# Recognition of a Holliday junction resolvase by a minibinder

The target was a Holliday junction resolvase from unclassified Phycisphaerae.

Target sequence: MADRKVHYEAAFEAFLRDRGVPYVAVDEAKKALFSNAALKSFDFVVYSKSGPNLLVDIKGRQRRNQAASGGFQTWCTEQDVTDLLQWQQVFGKDFEAVLVFVYWIDPPLTPEPGMFEHNDRWYLMLGVDLDEYRQHMRRRSARWETVALPAADFRSLARPIEDWL

Starting 90-residue minibinder: MYKRVRLRIRNELKVYALIILFERYGYEAKLAEKSREIEDGKPVEVYTLSVFFKEDAEKEEKGEEDEVEEFDVDEGKEILDILQEIIERF

A model of the two together, with the target as the first chain:
């Protein structure tokens, strides 16, 4: 039977397990509880060893057959941002919300920070602090209510997932 | 006999946050009751969250005798402070 998690979330979870980082995944049962609330759920609580605990929302993006120097897809919905900010407020000062972009990439010649192999797929995982994302985001589509980071801002703000743990 | 703690919470989102957080420490938290109360002349939704060790889930289901403590959670209290206080009661 198919796993209820998408392969992007599964790769992130596998990375945390590989590094021995404690976490709680917001699985389908928990997401069903949240469907009665006015907010979209996030994907993970991560108990960072070196910093504040994290509220993580995963944004999976395909980046196969693309030059390593190519641009990144950084969009999400306005509601993703608004709802995750509200969760950050609810959890309080010991938690920080992070958008984790998980890019499904071609196998690298030499793995770099943020890269991880899971189930014969390679991923590049980059985190952006939610408050910084909101500060620099621009509207991408008014009709679809999407936002994104300009490329220069993403380059300066995004960090390999290891830097967050 | 086993111990159970009940939390009275006025913020639905804190209920969901606590359910997630208690899992890390081997507890199960269930929404036991949702009630409509009047506080200072205004209607307020109150959520009662029942917290117990996961291995006691069968006892909870069967309604076995238990020790129960119940608390009102201050609206401004930080989530981790709530969590720590409750765990210390076990």
């Amino acid at each position: 039977m198919a796993d209820r998690k998408v392969h992007y979330e599964a790769a992130f979870e596998a990375f945390l397990r590989d590094r021995g980082v404690p976490y709680v995944a917001v699985d389908e049962a928990k997401k069903a509880l949240f469907s009665n609330a006015a907010l979209k759920s996030f994907d993970f609580v991560v108990y960072s060893k070196s910093g504040p605990n994290l509220l993580v929302d995963i944004k999976g993006r395909q980046r196969r057959n693309q030059a390593a120097s190519g641009g990144f897809q950084t969009w999400c919905t306005e509601q993703d941002v608004t709802d995750l900010l509200q969760w950050q407020q609810v959890f309080g000062k010991d938690f920080e919300a992070v958008l984790v972009f998980v890019y499904w990439i071609d196998p690298p010649l030499t793995p770099e920070p943020g890269m991880f192999e899971h189930n014969d797929r390679w991923y590049l995982m980059l985190g952006v602090d939610l408050d910084e994302y909101r500060q620099h985001m621009r509207r991408r589509s008014a009709r679809w209510e999407t936002v994104a980071l300009p490329a220069a801002d993403f380059r300066s703000l995004a960090r390999p997932i290891e830097d967050w743990l | 006999m086993y111990k159970r703690v009940r939390l009275r919470i006025r913020n639905e989102l804190k209920v969901y946050a606590l359910i997630i957080l208690f899992e890390r420490y081997g507890y199960e938290a269930k929404l036991a009751e949702k009630s409509r109360e009047i506080e200072d002349g205004k209607p307020v939704e109150v959520y009662t969250l029942s917290v117990f060790f996961k291995e006691d889930a069968e006892k909870e289901e069967k309604g076995e005798e238990d020790e129960v403590e119940e608390f009102d959670v201050d609206e401004g209290k930080e989530i981790l402070d709530i969590l720590q206080e409750i765990i210390e009661r076990f």

All structures and binding changes described here were predicted by a computational model, and none was measured.

## The middle of helix 1

The first mutant, with glutamate in place of the binder's Ala17 and phenylalanine in place of Leu21, was expected to be a far weaker binder than the starting design, which served as the template. Both original residues lay against target Phe91, and Leu21 also met Phe95. The mutant could not be placed reliably, perhaps because a charge and a bulky ring fitted that aromatic surface poorly.

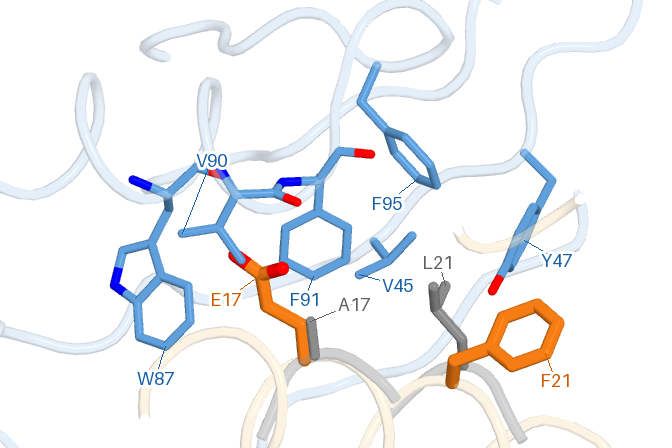
Glu17 and Phe21 are overlaid on the template's pose near target Phe91 and Phe95, with old side chains gray, new ones orange and target residues blue. The close-ups each come from a single predicted structure, whose polar contacts are dashed; the description keeps to bonds found in a majority of the models.

Phenylalanine in place of Tyr16, tryptophan in place of Ala17 and methionine in place of Leu21 were together predicted to be strongly deleterious. Tyr16 had touched target Leu33, Phe34, Ala37 and Trp87. No dependable complex emerged, but since all three replacements were hydrophobic, crowding at position 17 was a plausible cause.

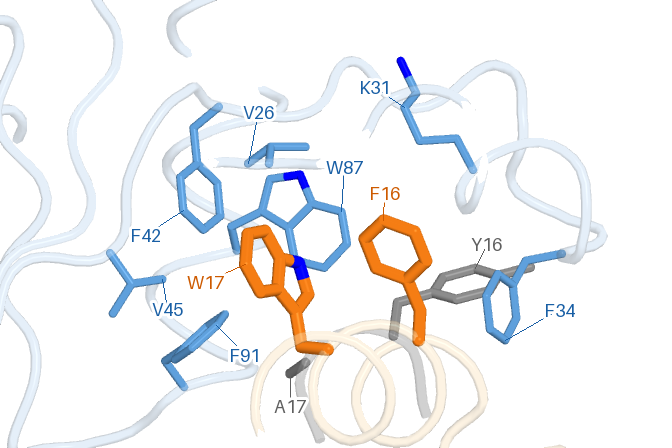
Phe16 and Trp17 are shown with target Phe34, Trp87 and Phe91.

With tyrosine in place of Leu21 and asparagine in place of Arg24, predicted binding was much weaker. Arg24 had rested against target Tyr47, and the mutant's position was uncertain. Asparagine may have been too short, or tyrosine too large for the space beside target Phe91 and Phe95.

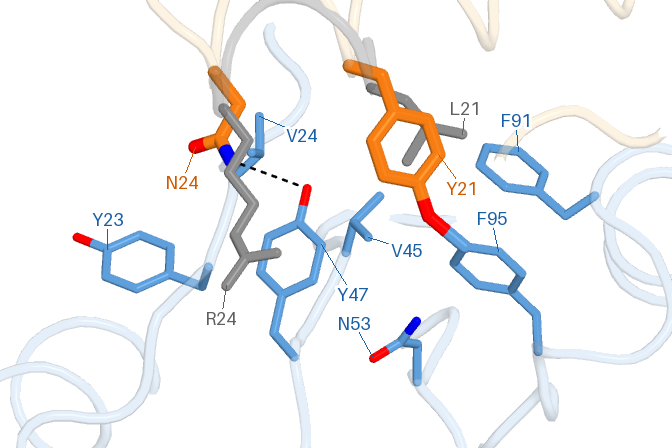
Tyr21 and Asn24 appear near target Tyr47, Phe91 and Phe95.

Glutamine in place of Ile20, with aspartate in place of Glu78, was expected to reduce affinity sharply. Ile20 had contacted target Val24 and Phe34, while Glu78, in a loop, hydrogen-bonded to the backbone of target Lys93. A polar amide probably suited the hydrophobic patch poorly, although no reliable model confirmed this and the edits were not tested separately.

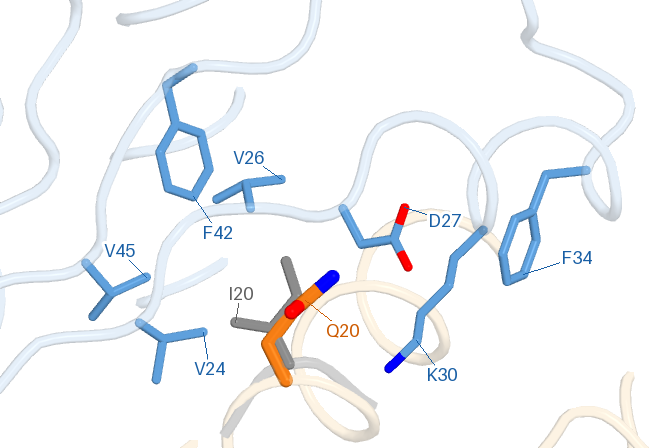
Gln20 is drawn among target Val24, Phe34, Phe42 and Val45.

## The binder's framework and the flanks of helix 1

Glutamate in place of both Arg36 and Lys62, with tyrosine in place of Phe53, was predicted to be neutral. These positions, in the binder's strands and helix 2, had no consistent contact with the target before or after, and the template was kept.

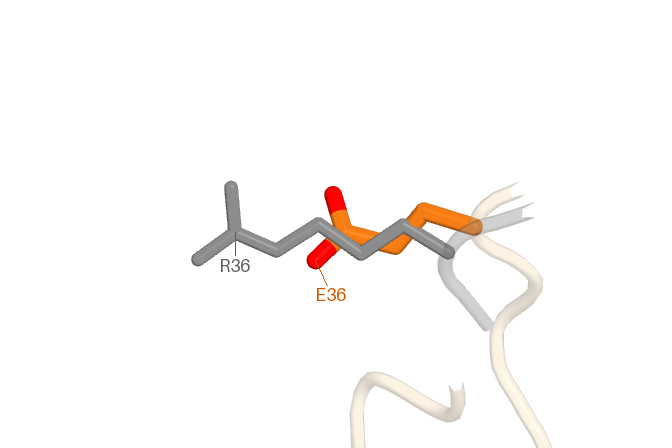
Glutamate in place of Arg36 is shown, with no target residue close enough to draw.

A mutant with tryptophan in place of Leu13, lysine in place of Leu21 and glutamine in place of Glu23 was expected to be a much weaker binder. Leu13 had nestled among target Leu39, Gln86, Trp87 and Val90, and Glu23 had formed a salt bridge with target Lys30. The binder now sat differently: Trp13 met target Lys30, Phe34, Phe42 and Phe91, Lys21 hydrogen-bonded to the backbone of target Ala37, and Gln23 grazed target Gln89. The altered helix face apparently no longer matched its original site.

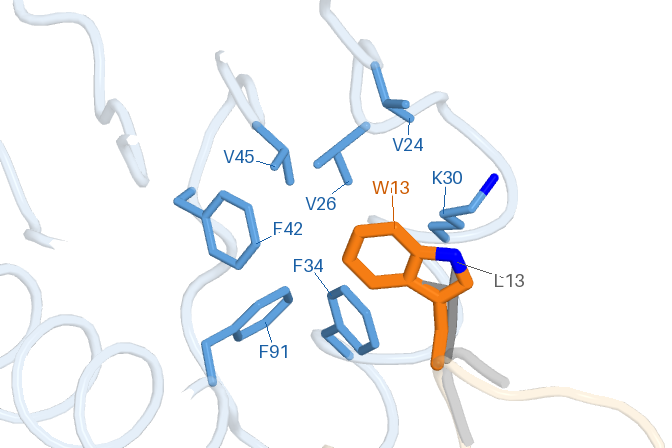
Trp13 is shown near target Phe34, Phe42 and Phe91, with the template overlaid on the mutant's pose.

Phenylalanine in place of Arg24 and histidine in place of Leu80 left predicted binding about the same. Phe24 kept the contact with target Tyr47 and added Pro22 and Val24. In helix 3, Leu80 had leaned on target Asp94 and Phe95, whereas His80 only brushed Asp94. A gain may have offset a loss, and neither edit was retained.

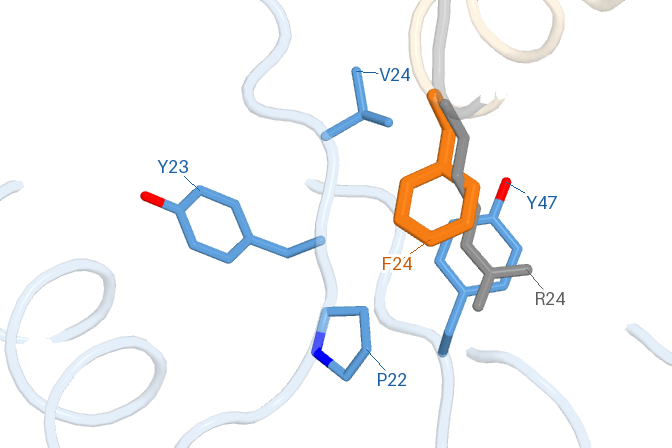
Phe24 appears beside target Pro22, Val24 and Tyr47.

Tyrosine in place of Glu23 and valine in place of Arg24 were expected to reduce affinity. The valine touched target Val24 and Tyr47, but the tyrosine found no lasting partner, and the salt bridge to target Lys30 was gone. Binder Tyr16 and Ile20 also parted from target Leu33 and Phe34, respectively, so the cost may have been spread along the helix.

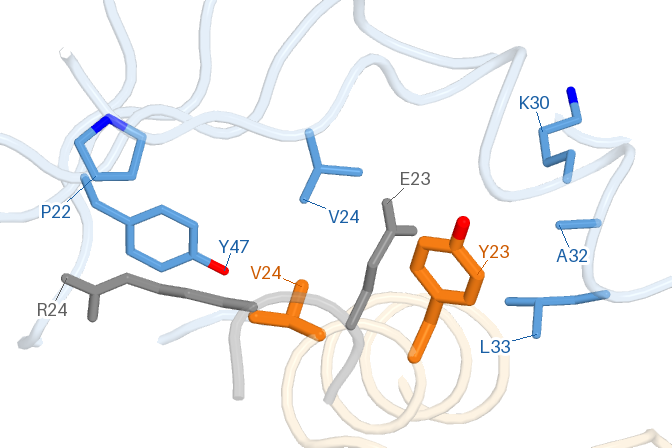
The binder's Tyr23 and Val24 are shown with target Val24, Lys30 and Tyr47.

Predicted binding was far weaker with glutamate in place of Lys14, phenylalanine in place of Leu21 and arginine in place of Glu23. In a changed pose, position 14, formerly just within reach of target Val90, took over the salt bridge to target Lys30. Arg23 skimmed target Val90, and Phe21 met target Ala37 instead of Phe91 and Phe95. Moving the negative charge may have drawn the helix out of register.

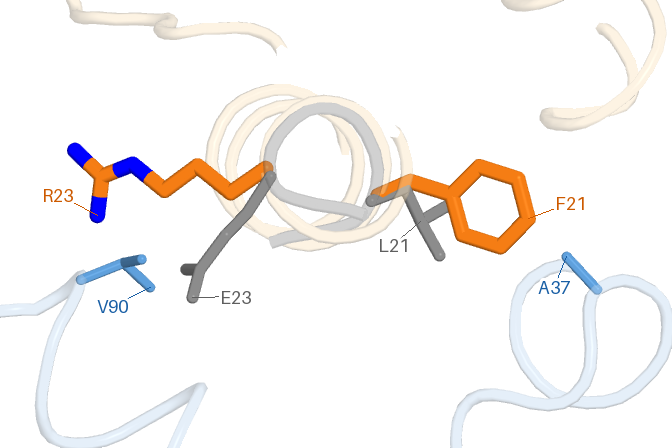
Phe21 and Arg23 are drawn with target Ala37 and Val90, with the template overlaid on the mutant's pose.

## Helix 1 from position 12 to position 24

Proline in place of Ile20, with leucine in place of Arg24, was predicted to be highly deleterious. No credible arrangement replaced the old contacts with target Val24, Phe34 and Tyr47. Proline lacks the backbone hydrogen-bond donor that a helix needs, making it the likelier cause.

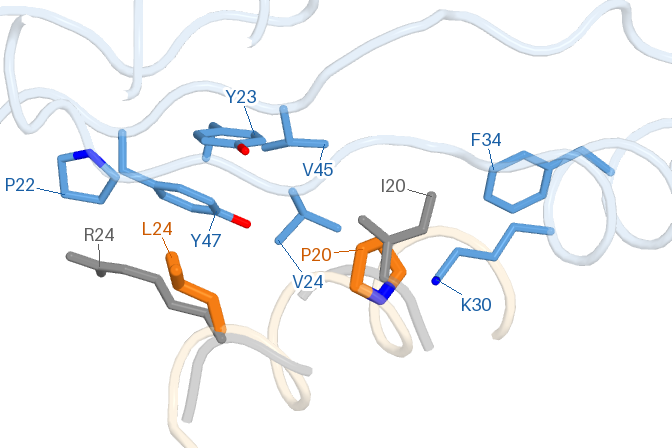
Pro20 and Leu24 appear near target Val24, Phe34 and Tyr47.

The mutant with leucine in place of both Glu12 and Arg24 was expected to be a stronger binder, and it became the template. Leu24 exchanged target Tyr47 for Pro22, Tyr23 and Val24. Binder Ile20 gained target Val45 and Glu23 gained target Val24, although Leu80 lost target Phe95. Position 12 had no persistent contact in either form, so closer hydrophobic packing around position 24 was a reasonable, though unproven, explanation.

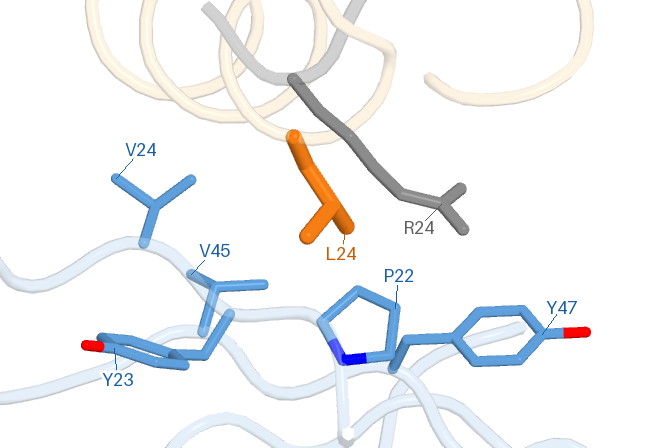
Leu24 is shown with target Pro22, Tyr23, Val24 and Tyr47.

Isoleucine in place of Tyr16, with arginine in place of both Leu24 and Gln84, was expected to enhance affinity further, and this mutant became the template. Ile16 kept target Phe34 and Trp87 and traded Ala37 for Leu33. Binder Leu12 now reached target Ala37, and Ile19 reached target Leu33. Arg24 returned to target Tyr47, Arg84 had no stable partner, and Glu78 came near the like-charged target Asp94. The smaller residue at position 16 may have let the helix settle closer, but no mutant isolated that edit.

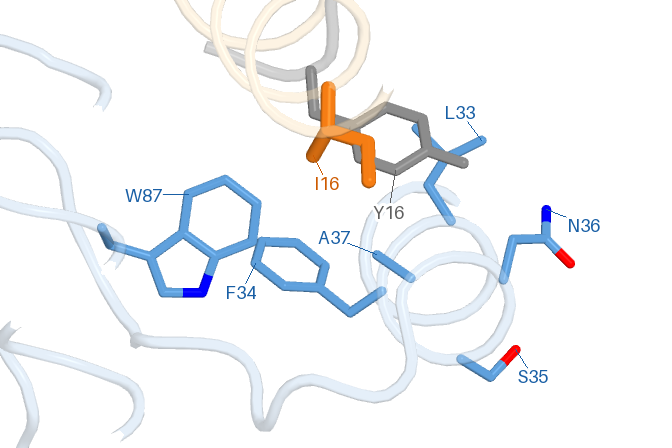
Ile16 is drawn beside target Leu33, Phe34, Ala37 and Trp87.

## Helix 3, helix 1 and the supporting strands

Glutamate in place of Pro43, leucine in place of Phe53 and asparagine in place of Leu80 were predicted to be neutral and were not kept. The two strand positions stayed clear of the target. Leu80 had again been touching target Asp94 and Phe95, whereas Asn80 hydrogen-bonded to Asp94 and left Phe95. Binder Glu78 lost both its hold on target Lys93 and its unfavorable approach to Asp94, so these changes may have cancelled.

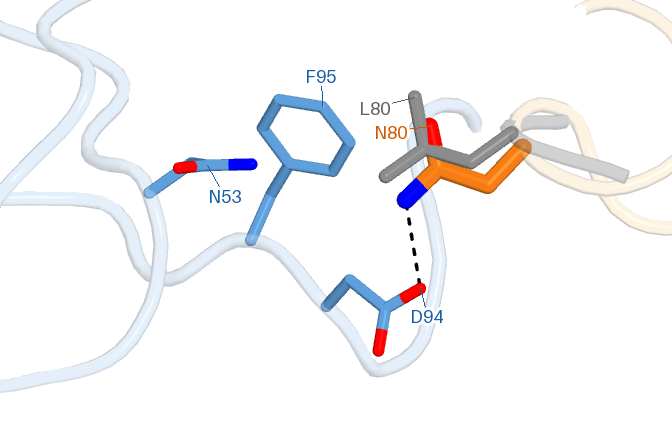
Asn80 appears with target Asn53, Asp94 and Phe95.

With proline in place of Ile20 and valine in place of Arg24, predicted binding was far weaker. In this template Ile20 contacted target Val24, Phe34, Phe42 and Val45, and Arg24 lay along target Tyr47. The mutant's placement was unresolved, consistent with proline distorting the helix and removing a central hydrophobic side chain.

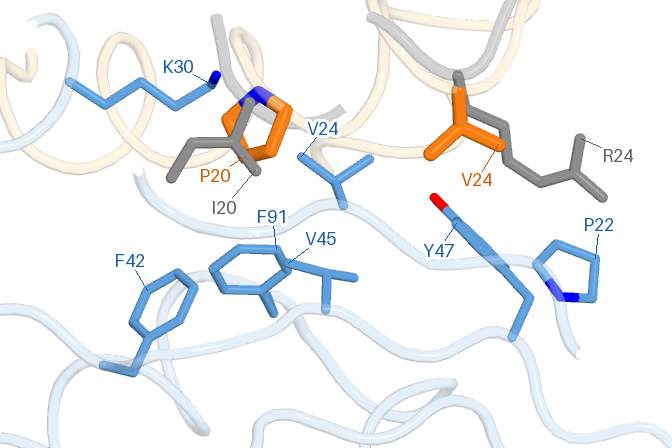
The binder's Pro20 and Val24 are shown near target Val24, Phe42, Val45 and Tyr47.

Glutamine in place of Arg4 and isoleucine in place of Val5 were expected to leave affinity essentially unchanged. Neither strand 1 position engaged the target before or after, and the template stood.

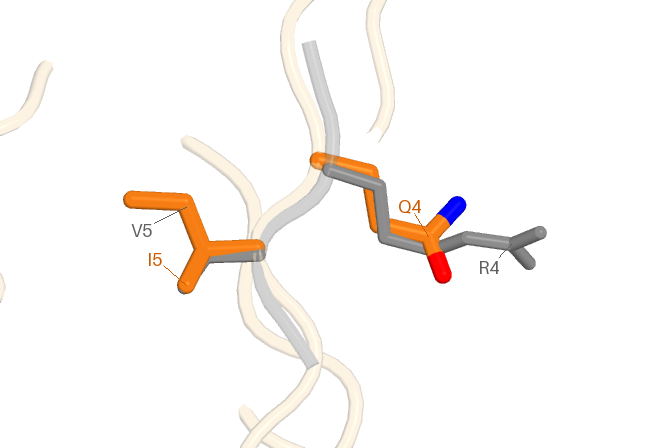
Gln4 and Ile5 are shown, with no target residue near enough to include.

Glutamate in place of Leu12, glycine in place of Ala29 and asparagine in place of Leu80 were also predicted to be neutral, and were set aside. Glu12 only grazed target Asn36 and Ala37, where leucine had packed, and position 29 remained outside the interface. Asn80 hydrogen-bonded to target Asp94 while keeping Phe95, and Glu78 eased away from target Lys93 and Asp94. Small gains and losses may have balanced.

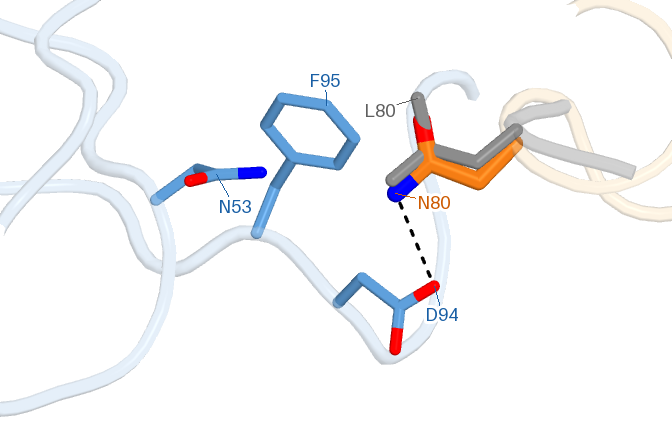
Asparagine in place of Leu80 is drawn near target Asp94 and Phe95.

Aspartate in place of Glu23 and isoleucine in place of Leu80 gave about the same predicted binding, so the template was retained. Asp23 touched target Val24 and Lys30 without forming the salt bridge, and Ile80 shifted from target Asp94 and Phe95 to Lys93. Binder Glu78 no longer approached target Asp94. Either the bridge was dispensable or reduced repulsion compensated for it.

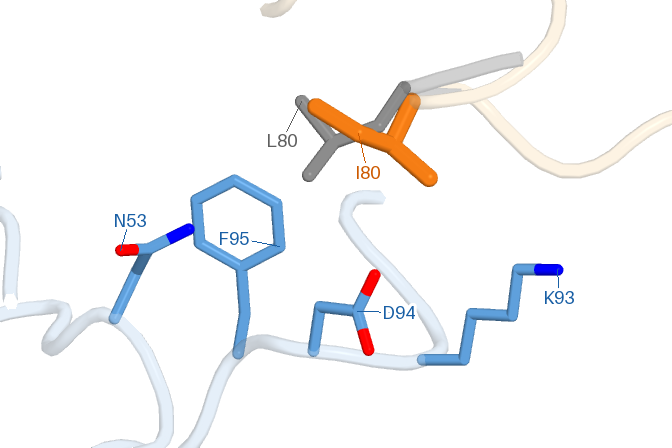
Ile80 appears with target Lys93, Asp94 and Phe95.

## The whole interface

The best design carried leucine in place of Glu12, isoleucine in place of Tyr16 and arginine in place of Gln84. It was expected to be a far stronger binder than the starting design, and its interface was predicted with confidence.

Final sequence: MYKRVRLRIRNLLKVIALIILFERYGYEAKLAEKSREIEDGKPVEVYTLSVFFKEDAEKEEKGEEDEVEEFDVDEGKEILDILREIIERF

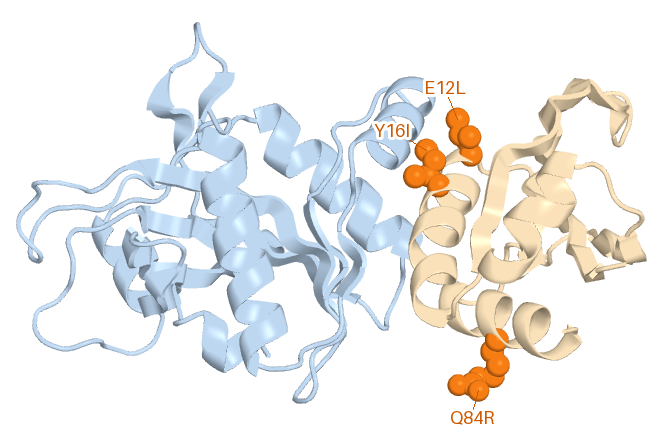
The final complex is shown with the target pale blue, the binder pale orange and the side chains that differ from the start as orange spheres.

The predictions favored a helix presenting aliphatic side chains to a largely aromatic target surface. Binder Leu13 met target Leu39, Trp87 and Val90; Ile16 met Leu33, Phe34 and Trp87; Ile20 met Val24, Phe34, Phe42 and Val45; and the small Ala17 joined Leu21 over Phe91. Binder Leu12, Ile19 and Ile79 extended this hydrophobic face.

The rim was more permissive. The favored designs kept an acidic residue at binder position 23, near target Lys30, and arginine or leucine at position 24, while position 80 tolerated both polar and hydrophobic side chains. The predictions disfavored proline or glutamine at position 20, charged or larger residues at 17, tryptophan at 13 and every tested replacement of Leu21, although each was seen only alongside other edits.